Changing a nanobody against a Bacillus DUF3846 domain

The binder, a nanobody, covers a surface made mostly of strands and loops on a DUF3846 domain-containing protein from the Bacillus cereus group. A hydrophobic stretch of the target lies under CDR3, while acidic loops face CDR2 and the end of CDR1. All structures and binding effects here are computed, and none is measured.

Target: MVLMSDTINVLHLEVEKEFIEKEVAKTDLHTLVGGDLKANNLTDTIVLWSNLNAAVLDLRPNVALVSQGNIYEYVRGNIFFTSVDEESGAAKSISEEEIEWILSKYKMTLNVNDTIAKTLVLN

Starting binder: QVQLQESGGGLVQAGGSLRLSCAASGSTSSIIRMDWDRQAPGKQRELVATIRPSGRTDYADSVKGRFTISRDNAKNTVYLQMNSLKPEDTAVYYCNAKAYYGGVAANDYWGQGTQVTVSS

Co-folded model of the target and the binder:
């Protein structure tokens, strides 16, 4: 018997890898980051998900979030992005338009303690 | 998690103004939206105003043009400026945050409420 779960399309980014689209069961999303999830709201509909315990686990930097010319957060470990319903907050498949928006924010890389992180310039 | 504390309620004459504050603490970066709701005696709780991460706002028809929701990100505080108050605005006003913690399911977090009484 095959157990079926709702799946959604996500944009996934492992440390020092490239962005890749991936279809994942909602019940398995935590495995993409290796634990409990932390959210960063990038827009009203786009959420970046990372490991909630990344600092305690000493995970390597992956993305630097930039606003107003300043890095305000280094996001550590493997991450993924989803869309969310604006009313309920329910995670749902990332759209092609939302993927294009994310990719448009990727400007350069940084060396952070011998790990190559990507910068996302949000505003 | 997220903790919310409302303040600024009180008694005011019709036509007057009040400003409510909702201070958020805890995991505030995971907040999807902040709402003001109200509940008058014997009535259901109703949504009054919403502010989203982008700063986009929405209002109930009954308060449009009189109420303004705003945010001070440095203080993690959301405000409700209430002008031209009417007796029908009398209610307990609640701050609500919809936010994530640990998973992809959003949770609602509520403040204790602050009473607004508008006398005629």

Numbering runs sequentially along each chain, without an antibody scheme. Each mutant is made from, and compared with, the best design so far, and its changes are kept only where stated.

1. R56S/V104W alters CDR2 Arg56, salt-bridged to target Asp44 and Glu86, and CDR3 Val104, packed against target Leu29, Trp49 and Ala91. What follows is a predicted impairment of binding. Ser56 only hydrogen-bonds to target Asp44, and Trp104 reaches target Lys26 and Ala90 but stops packing on Trp49. The lost charge pairing or the added bulk may be responsible.

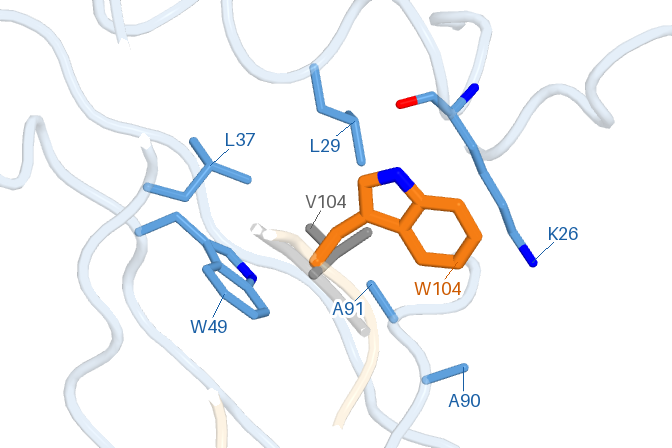
V104W beside target Lys26, Leu29, Trp49 and Ala91, with the old side chain gray, the new one orange and the target blue. Only one of the repeated predictions is pictured each time, with dashes for its possible hydrogen bonds; the text counts only contacts that most of the models share.

2. I32V/R33T/G103P replaces CDR1 Arg33, salt-bridged to target Glu87, along with Ile32 and Gly103, which only graze the target. The changes sharply decrease predicted affinity. No reliable complex emerges, so causes are guesses: threonine cannot pair charges, and proline may stiffen CDR3 unfavorably.

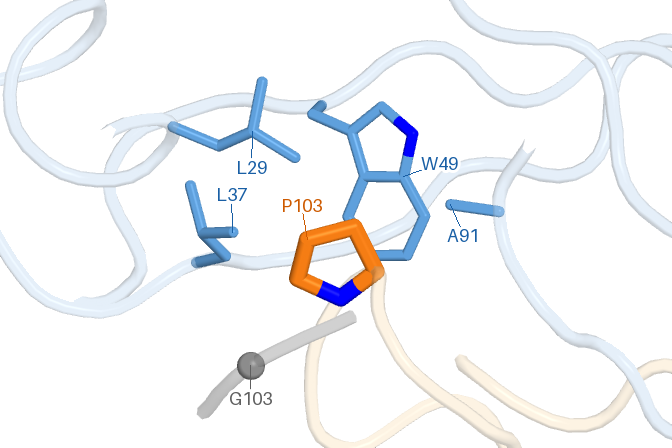
G103P, overlaid on the earlier pose, near target Leu29, Leu37 and Trp49.

3. S54V/Y100V/V104I changes Val104, CDR2 Ser54, which hydrogen-bonds to target Asp44, and CDR3 Tyr100, which lies against target Ala39, Trp49 and Gly89. The binder is predicted to end up binding far worse. Its placement becomes uncertain. Valine lacks both serine's hydroxyl and tyrosine's broad ring, and either loss could matter.

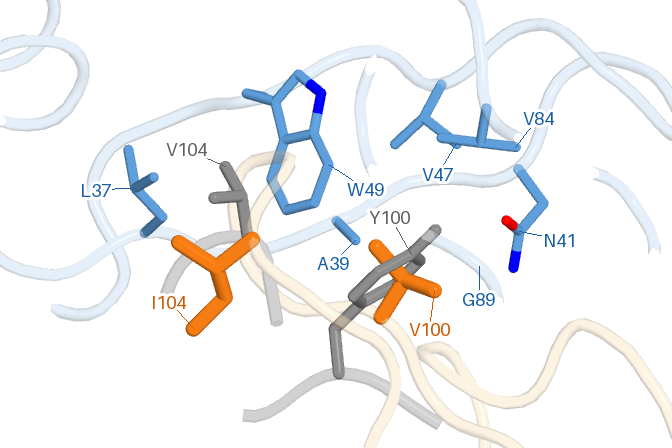
V104I and Y100V, overlaid on the earlier pose, with target Leu37, Ala39, Val47 and Trp49.

4. I31R/P53G changes the binder on both sides of target Asn41, where Ile31 makes a backbone hydrogen bond and Pro53 packs. Predicted binding afterward is greatly reduced. No dependable pose is found. Glycine may loosen CDR2, or the long, charged arginine may fit poorly.

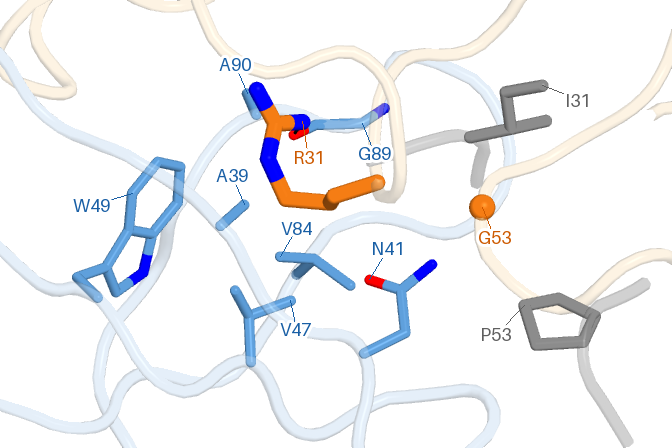
I31R and P53G with target Ala39, Asn41, Val47 and Trp49.

5. R33P/S54E removes the binder side chains that pair with target Glu87 and Asp44. Against the best design so far, it is expected to lose by a wide margin. The binding mode is unresolved. Glutamate could repel target Asp44, while proline could distort the end of CDR1.

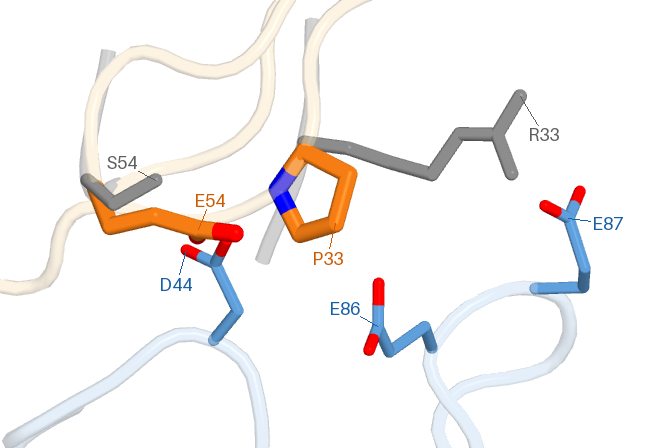
S54E and R33P, overlaid on the earlier pose, by target Asp44, Glu86 and Glu87.

6. G103S/A105D changes CDR3 Gly103, which brushes target Leu37 and Trp49, and Ala105, which has no lasting contact. With this pair included, the binder is predicted to outbind the best design so far. The contacts do not explain why: neither position gains any, and binder Arg52 loses its salt bridge to target Glu86. Both changes are carried forward.

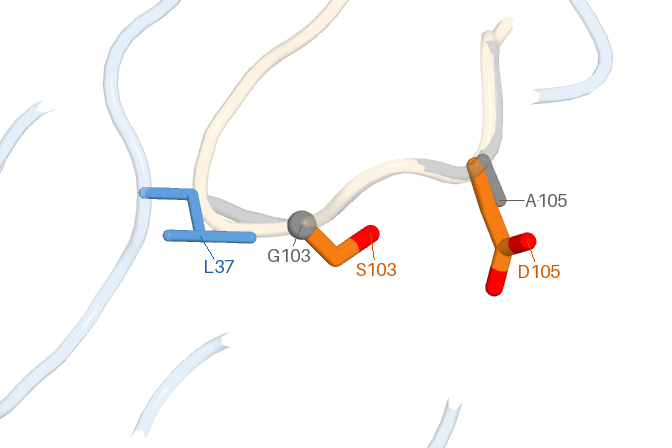
G103S and A105D with target Leu37.

7. R56H/Y100F replaces the doubly salt-bridged Arg56 and removes the hydroxyl from Tyr100, which hydrogen-bonds to the backbone of target Gly89. The modelled result is impaired binding. Phe100 trades target Gly89 for Val47 and Val84, while His56 scarcely reaches Asp44. As in mutant 1, losing arginine's charge is a plausible cause.

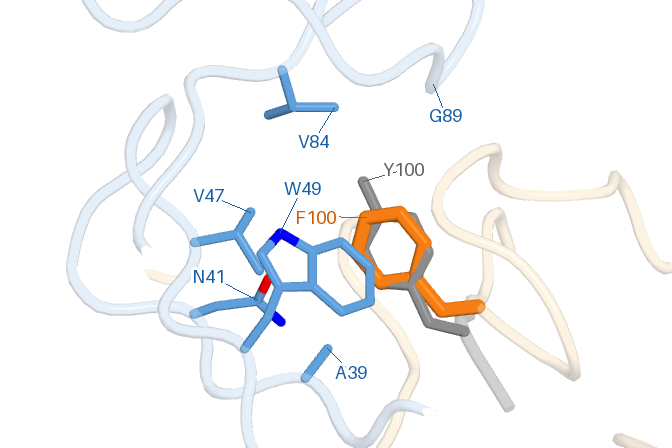
Y100F among target Ala39, Val47, Trp49, Val84 and Gly89.

8. S30M/R52D changes CDR1 Ser30, in slight contact with target Ala39 and Asn41, and CDR2 Arg52, which rests on target Asp44 and Glu86 and salt-bridges Glu87. Computed affinity for the target falls steeply. No convincing complex forms in the prediction. Aspartate amid these acids probably brings repulsion, though methionine may contribute.

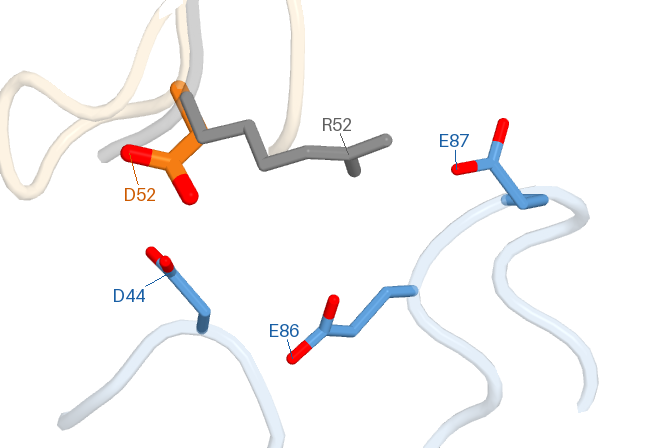
R52D, overlaid on the earlier pose, facing target Asp44, Glu86 and Glu87.

9. Y101S/G102F alters CDR3 Tyr101, packed on target Leu52, and Gly102, whose backbone hydrogen-bonds to that of target Leu37. The binder ends up binding worse in the prediction. Phe102 takes over the Leu52 contact, but Ser101 makes none and the backbone bond disappears. Moving the ring along the loop seems not to repay those losses.

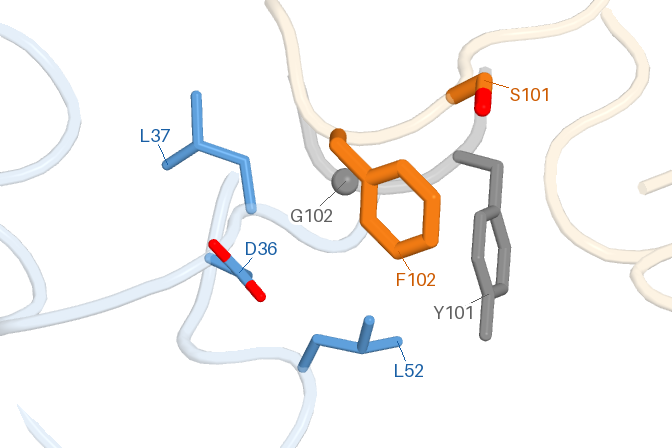
G102F and Y101S with target Asp36, Leu37 and Leu52.

10. I32V/R52F/Y100F changes the lightly touching Ile32, the Glu87-bridging Arg52 and the Gly89-bonded Tyr100, with both partners on the target. Predicted binding is improved. Phe52 still packs on target Asp44 and Glu86 without arginine's polar bonds, Phe100 fits against target Ala39, Val47, Trp49 and Val84, and Val32 remains peripheral. Binder Asp105 gains a salt bridge to target Lys26, and binder Arg33 bonds to the backbone of target Glu86. Better packing may outweigh the lost bonds, although no single change can be credited. All three are kept.

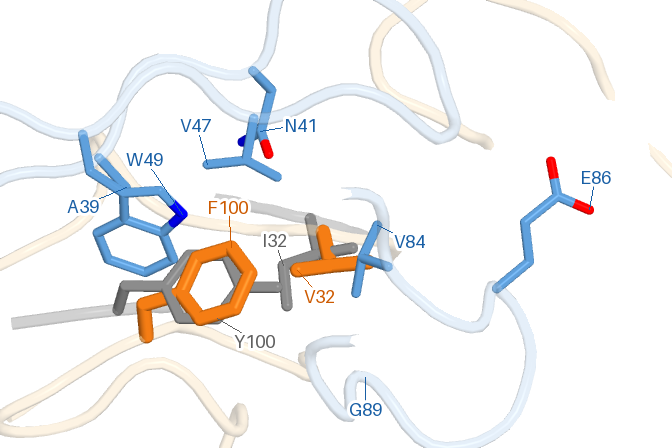
Y100F and I32V with target Asn41, Val47, Trp49 and Val84.

11. S54N/R56H/A106M replaces Ser54 and Arg56, both bonded to target Asp44, and CDR3 Ala106, which sits against target Gly89 with a backbone hydrogen bond. It is predicted to lose heavily to the best design so far. The pose is too uncertain to read. A weakened hold on Asp44 or crowding by methionine could account for this.

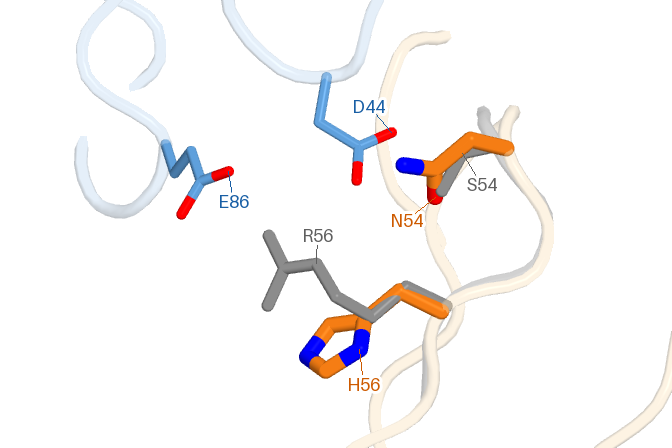
S54N and R56H, overlaid on the earlier pose, beside target Asp44 and Glu86.

12. F52R/V104I/D105P restores arginine in place of Phe52, enlarges Val104 beside target Trp49, and replaces Asp105, now bonded to target Lys26 and the Ala91 backbone. With these included, the binder is expected to fall far behind. No trustworthy pose remains. Arginine served at 52 earlier, so suspicion falls more on CDR3, where proline removes both a charge and a backbone NH.

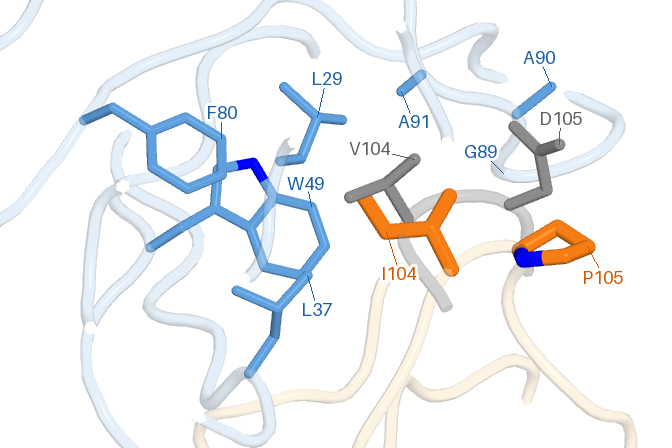
V104I and D105P with target Leu29, Trp49, Phe80 and Ala91.

13. V32F/K98R/V104G changes the peripheral Val32, CDR3 Lys98, which lies against target Glu87 and Ser88, and the well-packed Val104. There is about no net effect on predicted binding. Phe32 packs on target Ser88 and Gly89 and Arg98 salt-bridges Glu87, while Gly104 gives up its packing and binder Asp105 loses target Lys26. Gains and losses may cancel, and the changes are not kept.

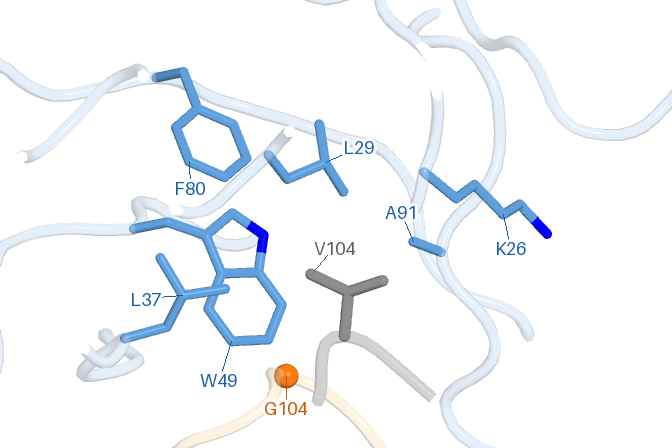
V104G near target Leu29, Trp49, Phe80 and Ala91.

14. F100M/A106L replaces the binder's ring beside target Val47 and Trp49 and its small side chain against target Gly89. The pair greatly decreases predicted affinity. The binder cannot be placed with confidence. Flexible methionine may fill the ring's site poorly, or leucine may be too large at 106.

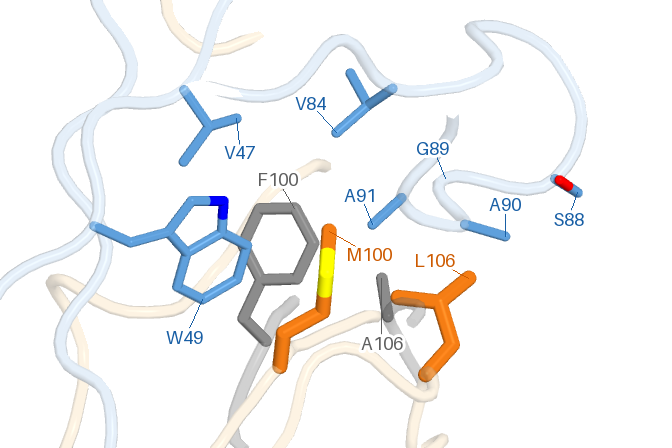
F100M and A106L with target Val47, Trp49, Val84 and Gly89.

15. S29V/R56K/K98Y alters CDR1 Ser29, which now only grazes target Asn41, together with Arg56 and Lys98 at the target's acidic loops. The binder is modelled as binding far worse. Val29 has no stable contact, Lys56 bridges only target Glu86, and Tyr98 keeps Ser88 but leaves Glu87. Weaker engagement of the acids is the likely cost, despite new contacts from binder Ser30 to target Ala39.

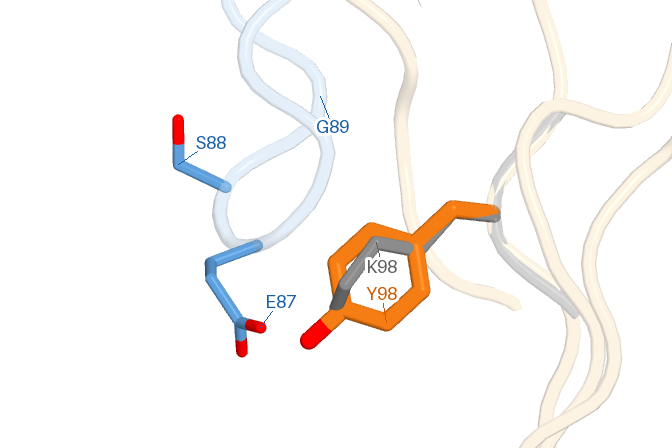
K98Y beside target Glu87, Ser88 and Gly89.

16. S29G/N107S trims Ser29, at the fringe of target Asn41, and CDR3 Asn107, which makes no persistent contact. Binding afterward is predicted to improve. Neither new residue steadily touches the target, but binder Ser30 now packs on target Ala39 and hydrogen-bonds to its backbone and to Asn41. Glycine may let CDR1 settle closer, though the two changes are not tested apart. Both are carried forward.

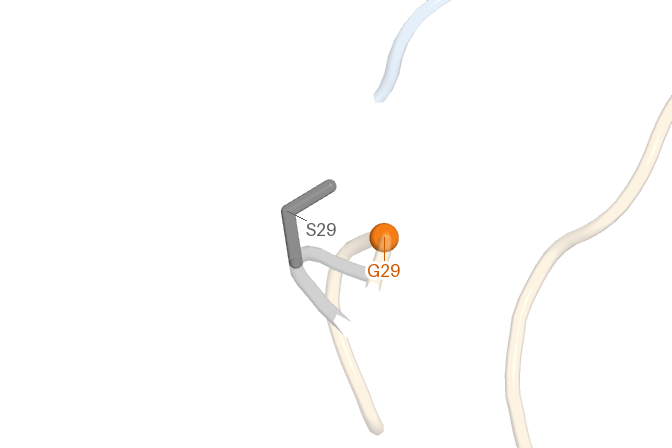
S29G, with no target residue near enough to be drawn.

17. F52P/K98R replaces Phe52, packed on target Asp44 and Glu86, and Lys98, packed on target Glu87 and Ser88. Against the best design so far, it is predicted to lose badly. No clear pose results. Since Arg98 is tolerated in mutant 13, the likelier cause is proline, which removes the ring and may deform CDR2.

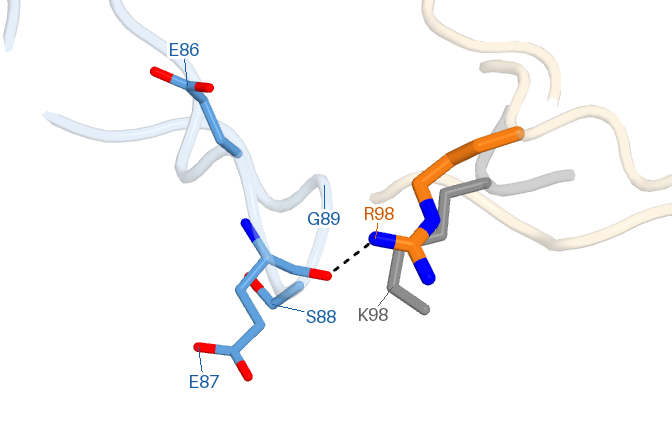
K98R beside target Glu86, Glu87 and Ser88.

The best design overall is mutant 16, carrying S29G/I32V/R52F/Y100F/G103S/A105D/N107S. It is predicted to bind far better than the starting binder, with a confidently modelled interface.

Final binder: QVQLQESGGGLVQAGGSLRLSCAASGSTGSIVRMDWDRQAPGKQRELVATIFPSGRTDYADSVKGRFTISRDNAKNTVYLQMNSLKPEDTAVYYCNAKAFYGSVDASDYWGQGTQVTVSS

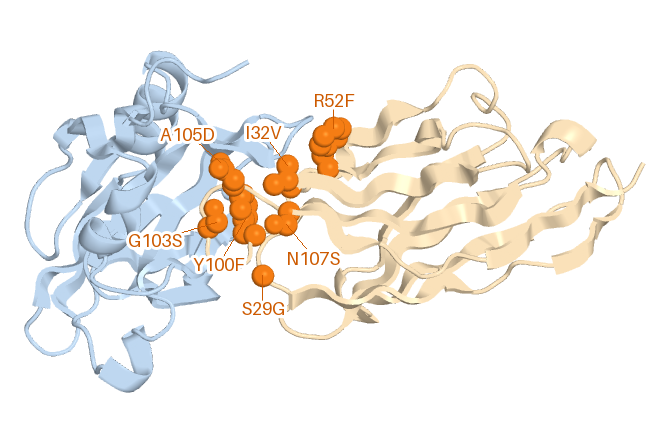
The whole final complex, with the target pale blue, the binder pale orange and the changed side chains as orange spheres.

On this target, the predictions favor an aromatic ring at binder position 100 against target Ala39, Val47, Trp49 and Val84, and a compact valine at 104 against target Leu29, Trp49, Phe80 and Ala91. Nearby, binder Asp105 pairs with target Lys26, and a small Ala106 suits target Gly89. At the acidic loops, they favor binder Arg56 bridging target Asp44 and Glu86, Ser54 bonding to Asp44, a long basic side chain at 98, and phenylalanine at 52, where packing seems to suffice. In CDR1, binder Ser30 and the Ile31 backbone hold target Asn41, while binder Arg33 reaches the backbone of target Glu86.

Because the changes come in groups, the cautions are inferences. The predictions disfavor acids at binder positions 52 and 54, replacing Arg56, losing the ring at 100, enlarging 104 or 106, and putting new prolines into the binding loops.